The target is a y4mF family transcriptional regulator from Gammaproteobacteria, possibly a single domain of it.

Target sequence: METHEKIRLYREINQWSQEDMANQLHMSKNGYAKIEQGKTRLNTDRLKQIANVFGISVTELVSPNSIVVLGDGNSHNNINSYYGQGDTLEHENDKLKLIIEHQKQTIDRQQAQIETLEKLVNALQK

Starting nanobody, numbered sequentially along the chain: DVQLQESGGGLVQAGGSLRLSCAASGSTLTDYSVGWWRQAPGKEREFVARILRDGEIALADSVKGRFTISIDSAENTLALQMNRLKPEDTAVYYCFAVRAISYWGQGTQVTVSS

Predicted structure:
């Protein structure tokens, strides 16, 4: 997996827009979009900034293998072990499953919040 | 997993100040890149401020010079000091923490009246 593809994957896992990334990196949305398209050469400083936005090491960002570690507090080595190695299609399937589960948890939390607010609004209205 | 809970929102007049706090449990905030996002009614969510694991701070241009972000490692809390507030700062403010995967709080409402 190319570095620009990993950057896109990490942004999508976190449900950030390209504009959100651009703001965090102090650059234009179009400039950021070119990074994800592989049309921009990334220097060491930019790579460090991007890796830090995702809370990963530069080594993890530029590694050809894609690794995601969920929520256990371990080092970047655990990130490598989860998505390391194997068939590219199997890696992509595993990534999509993790994204779907994270999105489902977010949706469930948001739905519960909406239901609570609706009950409060109904209680306050006459 | 890290669990985040915001507090400190409220109603304030333009030019006033508020301090938001985000309490973390389940993990140590200094192991994450942490920060604040906000969402105004009818607008997309926007980045406000962050602190990286190495201590580097970034703020959105719209809040530079007015907002300060900090971590209290002893209390495991993230703070956003908001000064010289403007009506356009009105939004729900969300705490976030990321290490490959992001975690978000429920948000706290900040309303700035003219």
């Amino acid at each position: 997996m190319e570095t620009h593809e990993k950057i896109r994957l990490y942004r999508e896992i976190n449900q950030w827009s390209q504009e959100d990334m651009a703001n965090q990196l102090h650059m234009s949305k179009n400039g950021y979009a070119k990074i994800e398209q592989g049309k921009t050469r990334l220097n060491t400083d930019r790579l460090k900034q991007i890796a830090n936005v995702f809370g990963i090491s530069v080594t993890e960002l530029v590694s050809p293998n894609s690794i995601v570690v969920l929520g256990d507090g371990n080092s970047h080595n655990n990130i490598n072990s989860y998505y390391g190695q194997g068939d590219t299609l199997e890696h992509e399937n595993d990534k999509l499953k993790l994204i779907i589960e994270h999105q489902k948890q977010t949706i469930d939390r948001q739905q519960a919040q909406i239901e609570t607010l609706e009950k409060l609004v109904n209680a306050l209205q006459k | 997993d890290v669990q985040l809970q915001e507090s400190g929102g409220g109603l304030v007049q333009a030019g006033g100040s508020l301090r938001l706090s985000c309490a973390a449990s389940g993990s140590t905030l200094t192991d994450y890149s942490v920060g604040w996002w906000r969402q105004a009614p009818g607008k997309e969510r926007e980045f406000v401020a962050r602190i990286l694991r190495d201590g580097e701070i970034a703020l959105a241009d719209s809040v530079k010079g007015r907002f300060t972000i900090s971590i209290d490692s002893a209390e495991n809390t993230l703070a956003l000091q908001m000064n010289r507030l403007k009506p356009e700062d009105t939004a729900v403010y969300y705490c976030f923490a990321v290490r490959a995967i992001s975690y978000w709080g429920q948000g706290t409402q900040v309303t700035v009246s003219s």

All structures and binding effects described here are computed, and none is measured.

Once V98F is in the sequence, predicted affinity is lower. The binder's V98, in CDR3, packs against the target's W16 and F54, but with phenylalanine the complex cannot be modelled with confidence. The new side chain is still hydrophobic, so the likely difficulty is fitting a large ring where a compact valine sits.

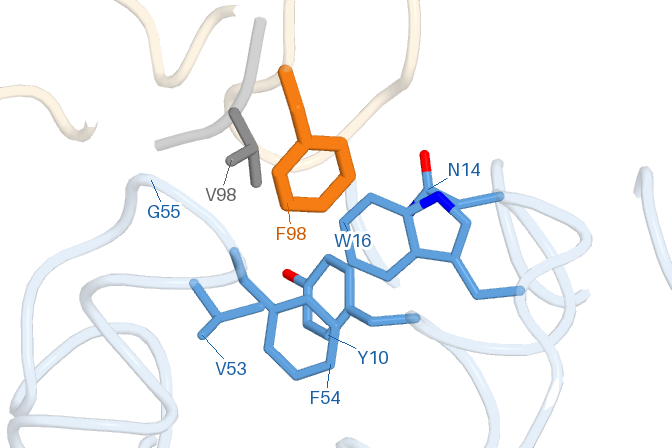
V98F near target residues W16 and F54, with the old side chain gray, the new one orange and the target's residues blue. Here and below, any dashes link polar atoms that lie close in one sampled model; a bond that most other predictions lack is treated as absent in the text.

For V98M, the affinity prediction is a decline from the running best. Methionine is more flexible than phenylalanine, yet it too gives no reliable pose. Both replacements reach farther than valine, which suggests that the space beside the target's W16 and F54 suits a short side chain.

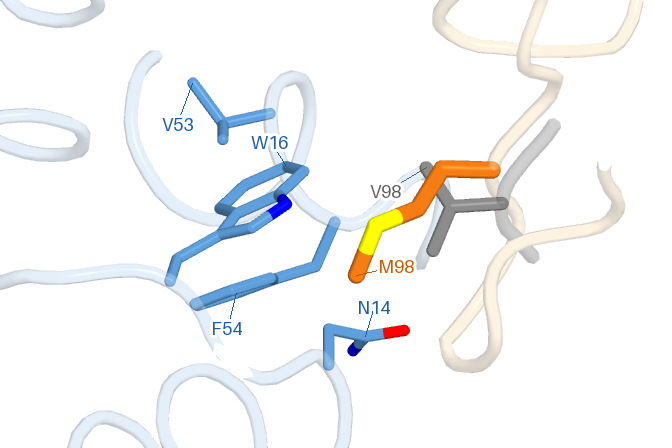
V98M with target residues N14, W16, V53 and F54.

The S102D variant underperforms the running best in predicted binding. The binder's S102, also in CDR3, hydrogen bonds to the target's N14 through both backbone and side chain. Aspartate leaves the placement of the binder uncertain. It replaces a hydroxyl with a charged group that normally cannot donate a hydrogen bond, which may suit this site poorly.

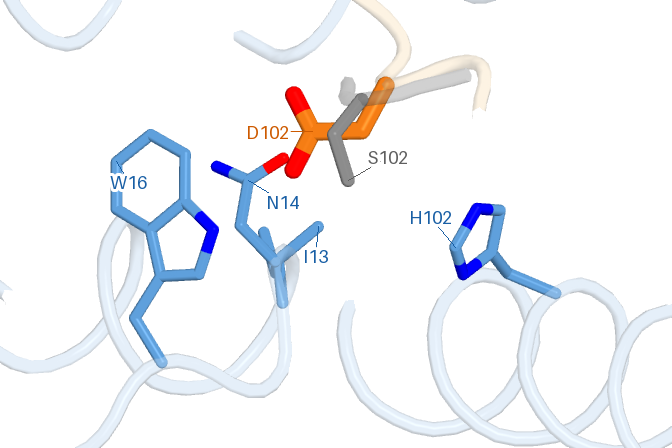
S102D laid onto the earlier pose, with target residues I13, N14, W16 and H102.

Against the target, R99I makes for a worse predicted binder. R99 in CDR3 only grazes the target's F54, G55, D72 and G73, yet isoleucine yields no dependable complex. Such light contacts do not explain the loss; the mutation may instead alter the loop's shape.

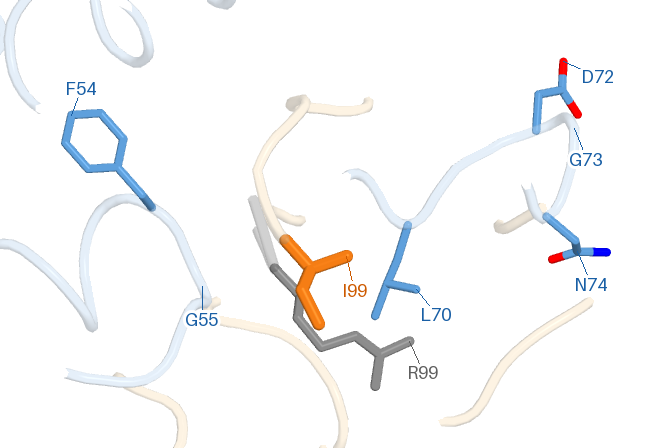
R99I with target residues F54, G55, D72 and G73.

The S102H variant is expected to show weaker binding than the running best. No trustworthy pose emerges, so we cannot tell whether the bonds to the target's N14 survive. Histidine can form hydrogen bonds, but its ring may be too bulky for serine's place.

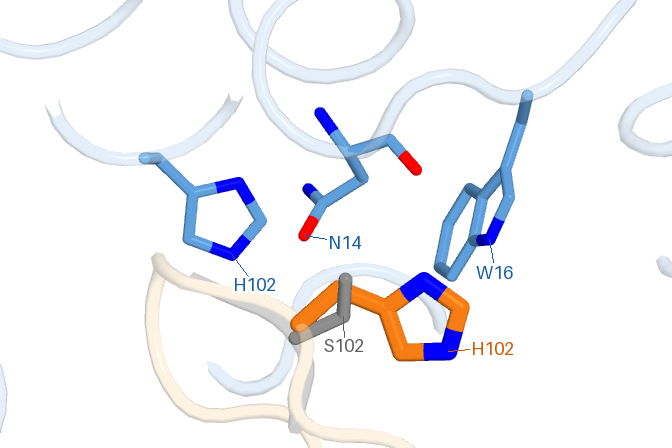
S102H laid onto the earlier pose, with target residues N14, W16 and H102.

With R53Y, the modelled complex seems about as tightly bound. The binder's R53, in CDR2, hydrogen bonds to the backbone of the target's G55, whereas tyrosine merely brushes G55 and N52. A backbone bond between the binder's D1 and the target's G71 also disappears. Neither bond appears essential, but with nothing gained, arginine stays.

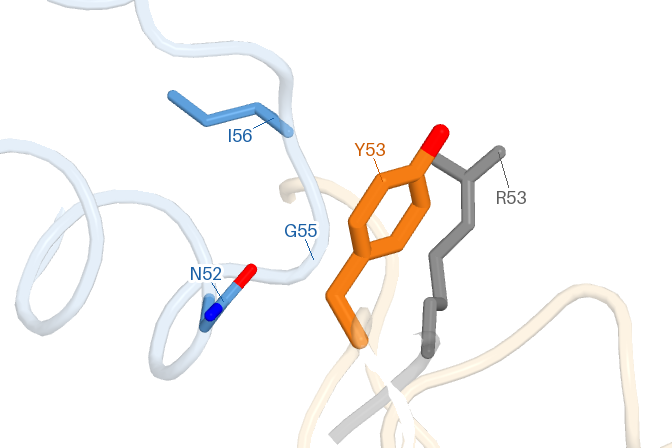
R53Y with target residues N52, G55 and I56.

Once Y103H is in the sequence, predicted affinity is essentially unchanged. Y103 in CDR3 hydrogen bonds to the backbone of the target's G71, while histidine finds no lasting partner. The binder's D1 trades its own G71 bond for packing on the target's D72, and the binder's R50 gains packing on the target's Q24. The G71 bonds look dispensable or readily offset, and the mutation is not kept.

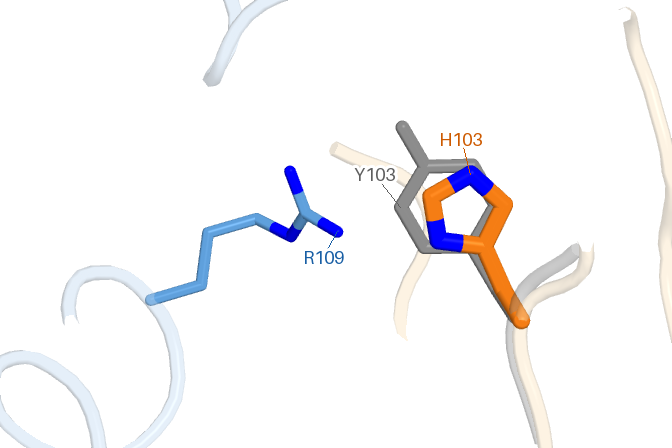
Y103H with target residue R109, the old binder laid onto the new pose.

For A100V, computed affinity falls below the running best. A100 in CDR3 packs on the target's Y10, and its backbone hydrogen bonds to the target's N14 and to the backbone of F54. Valine gives no convincing pose. Where the main chain lies this close to the target, even a modest branched side chain may push it out of bonding range.

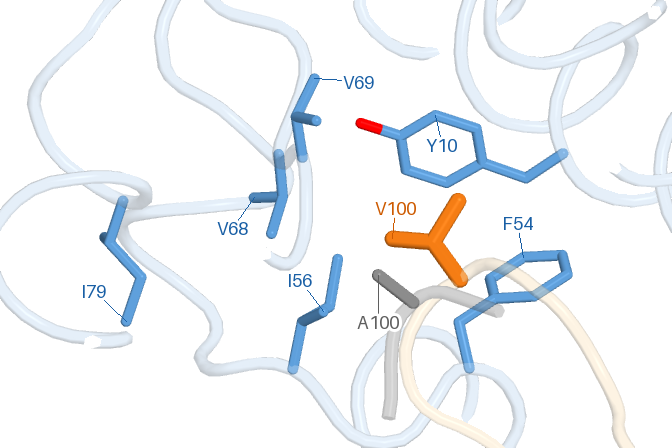
A100V with target residues Y10, F54 and I56.

The L52F variant roughly matches the running best in predicted binding. Leucine and phenylalanine at this CDR2 position both pack on the target's N52. Elsewhere, the binder's D1 loses its bond to G71, and its I101 stops packing on the target's H102. The ring is accommodated without evident benefit, so leucine stays.

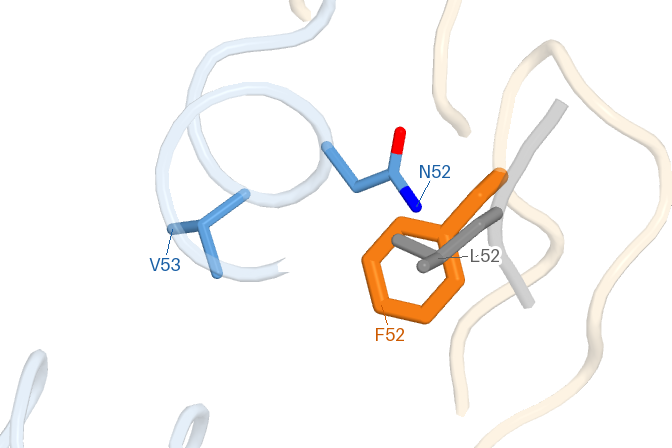
L52F with target residues N52 and V53.

Against the target, S102N makes for a binder of about the same predicted strength. Asparagine keeps the backbone bond to the target's N14, packs on that residue and bonds to its main chain. The binder's backbone here also reaches the target's H102, while the D1 bond to G71 is lost. A modest, neutral hydrogen bond donor seems acceptable, though the mutation is not carried forward.

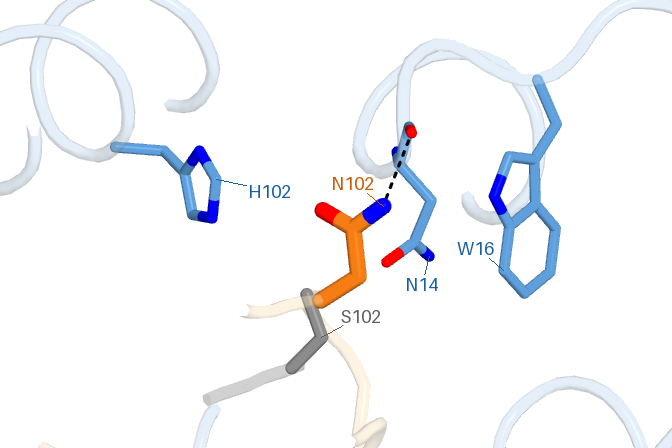
S102N with target residues N14, W16 and H102.

The S102F variant is predicted to bind more weakly than the running best. Phenylalanine has no polar group to offer the target's N14, and the binder is no longer placed reliably. As with histidine, the ring is probably too large.

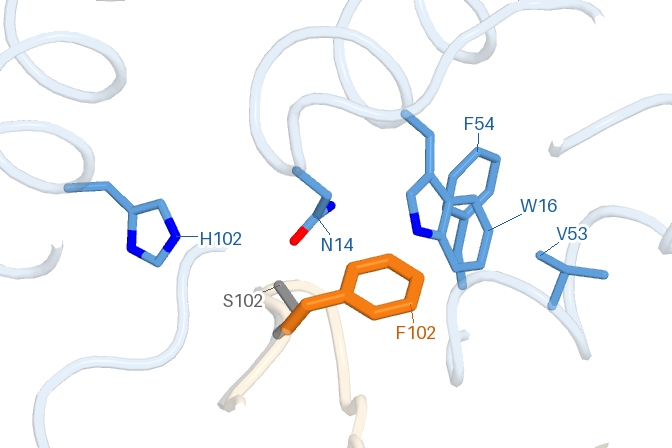
S102F with target residues N14, W16 and H102.

With S33R, the complex seems more loosely bound in the prediction. S33 in CDR1 hydrogen bonds to the backbone of the target's N52, and arginine leaves the pose unresolved. A bond made by so short a side chain implies a close approach, with little room for a long, charged one.

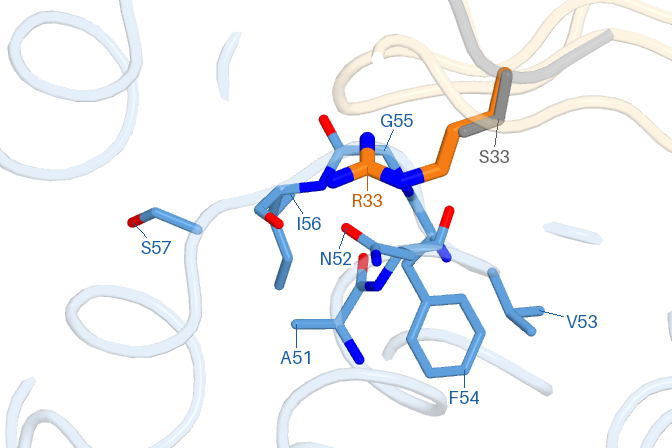
S33R laid onto the earlier pose, with target residues N52, V53 and F54.

Once S102T is in the sequence, predicted affinity is higher, and this variant becomes the running best. Threonine preserves serine's bonds to the target's N14. The new contacts arise in CDR2: binder L52 packs on target V53, binder R53 bonds to the backbone of target I56, and binder E56 bonds to target H26. Meanwhile, the binder's D1 loses G71 and its W37 loses Q24. Threonine keeps the hydroxyl and adds a methyl branch, which may steady CDR3, though the local contacts alone do not explain the gain.

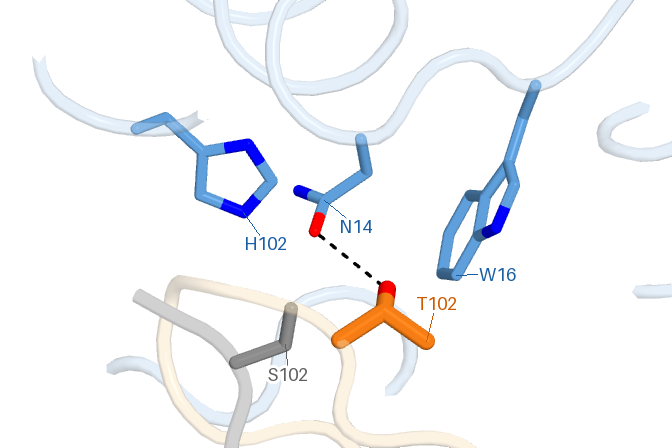
S102T with target residues N14, W16 and H102.

For A58F, added to the S102T design, the affinity prediction is a decline from the running best. The binder's A58, in CDR2, packs on the target's Q24, and phenylalanine gives no credible pose. In this arrangement there may be too little room for a ring, so alanine stays.

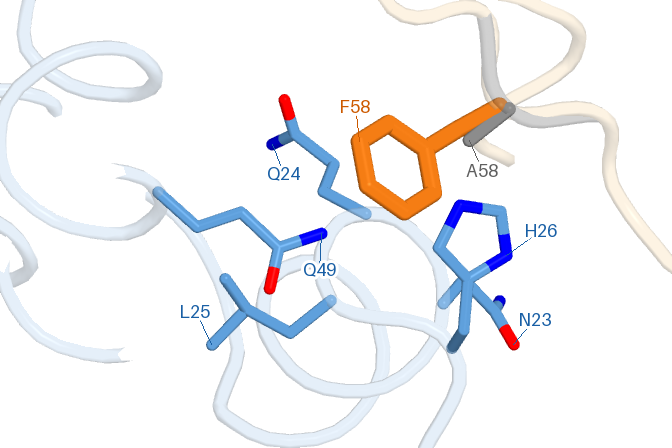
A58F laid onto the earlier pose, with target residues Q24, L25 and H26.

The L52G variant far outperforms the running best in predicted binding and takes its place. The binder's leucine packs on the target's N52 and V53, whereas glycine hardly reaches N52. The binder's R50 now packs on V53, and in its framework W37 regains the target's Q24 and R45 forms a salt bridge with the target's D20. Hydrogen bonds from binder R50, R53 and E56 to target Q24, I56 and H26, respectively, are lost. Since phenylalanine here changed little, the benefit plausibly comes from removing the side chain or freeing the backbone, letting the surrounding surface settle differently.

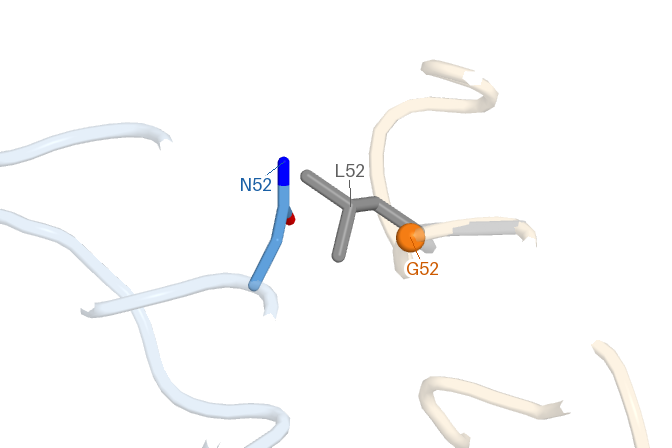
L52G with target residue N52, the old binder laid onto the new pose.

Against the target, A58F on top of S102T and L52G makes for a better predicted binder, and it is kept. In this background alanine has no stable contact, while phenylalanine packs on the target's L25 and H26. The binder's R50 regains its bond to the backbone of the target's Q24, and the backbone of the binder's R53 bonds to the target's N52. The two A58F variants differ only by L52G, so glycine presumably permits an arrangement in which the ring fits. A mutation's effect depends on the sequence around it.

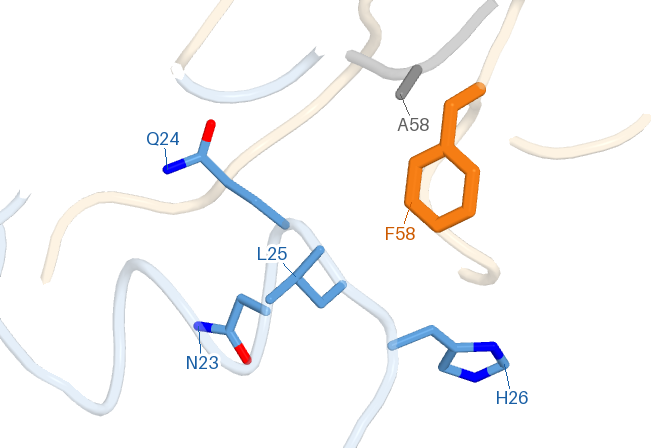
A58F with target residues N23, Q24, L25 and H26.

The T102P variant is expected to bind much more weakly than the running best, and it is dropped. The binder's T102 hydrogen bonds to the target's N14 and by now also packs on W16. Proline has neither a hydroxyl nor a backbone NH, and it only packs on N14. The binder's W37 picks up contact with W16, but the bonds just gained by its R50 and R53 vanish. Losing the N14 bonds, perhaps along with a distorted loop, is the likely cause.

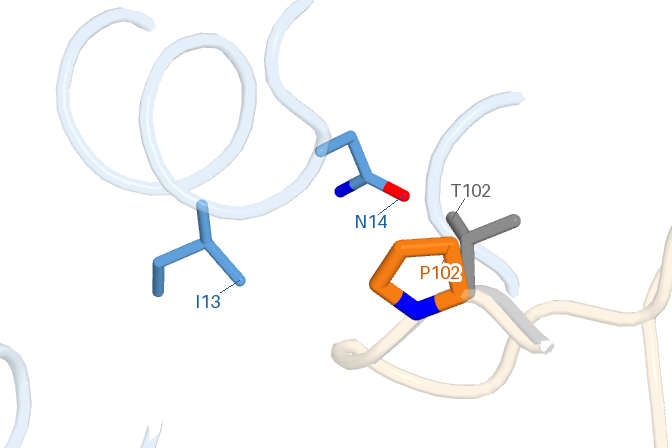
T102P with target residues I13 and N14, the old binder laid onto the new pose.

The best design overall carries L52G, A58F and S102T. Its predicted binding is far better than that of the starting nanobody, and its interface is modelled with confidence.

Final sequence: DVQLQESGGGLVQAGGSLRLSCAASGSTLTDYSVGWWRQAPGKEREFVARIGRDGEIFLADSVKGRFTISIDSAENTLALQMNRLKPEDTAVYYCFAVRAITYWGQGTQVTVSS

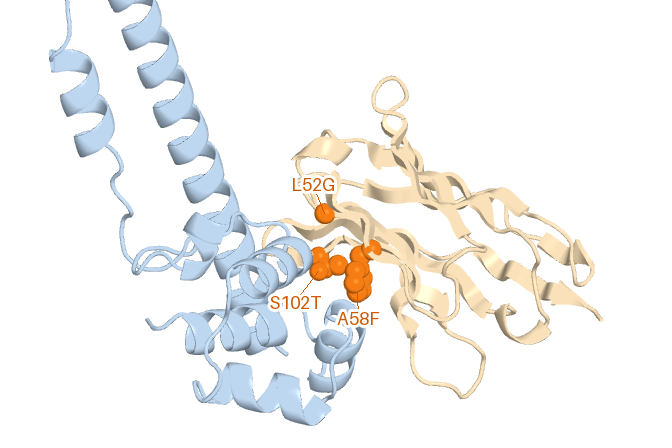
The final complex, with the target pale blue, the binder pale orange and the side chains that differ from the start as orange spheres.

The predictions favor a binder with compact CDR3 side chains against the target's Y10, N14, W16 and F54: valine at 98, alanine at 100, and a small, neutral hydrogen bond donor at 102, preferably threonine. They also favor retaining R99 and keeping serine at 33 to meet the backbone of the target's N52.

In CDR2 they favor glycine at 52 and, together with it, phenylalanine at 58 against the target's L25 and H26. The binder's R50, R53, D54 and E56 supply hydrogen bonds around the target's Q24, N52 and G55. The framework contributes too, with W37 and F47 packing on the target's Q24, R45 pairing with its D20, and D61 bonding to its H26. Bonds to the target's G71 appear optional.

The predictions disfavor larger side chains at binder positions 33, 98 and 100, isoleucine at 99, aspartate, aromatic rings or proline at 102, and phenylalanine at 58 while leucine remains at 52.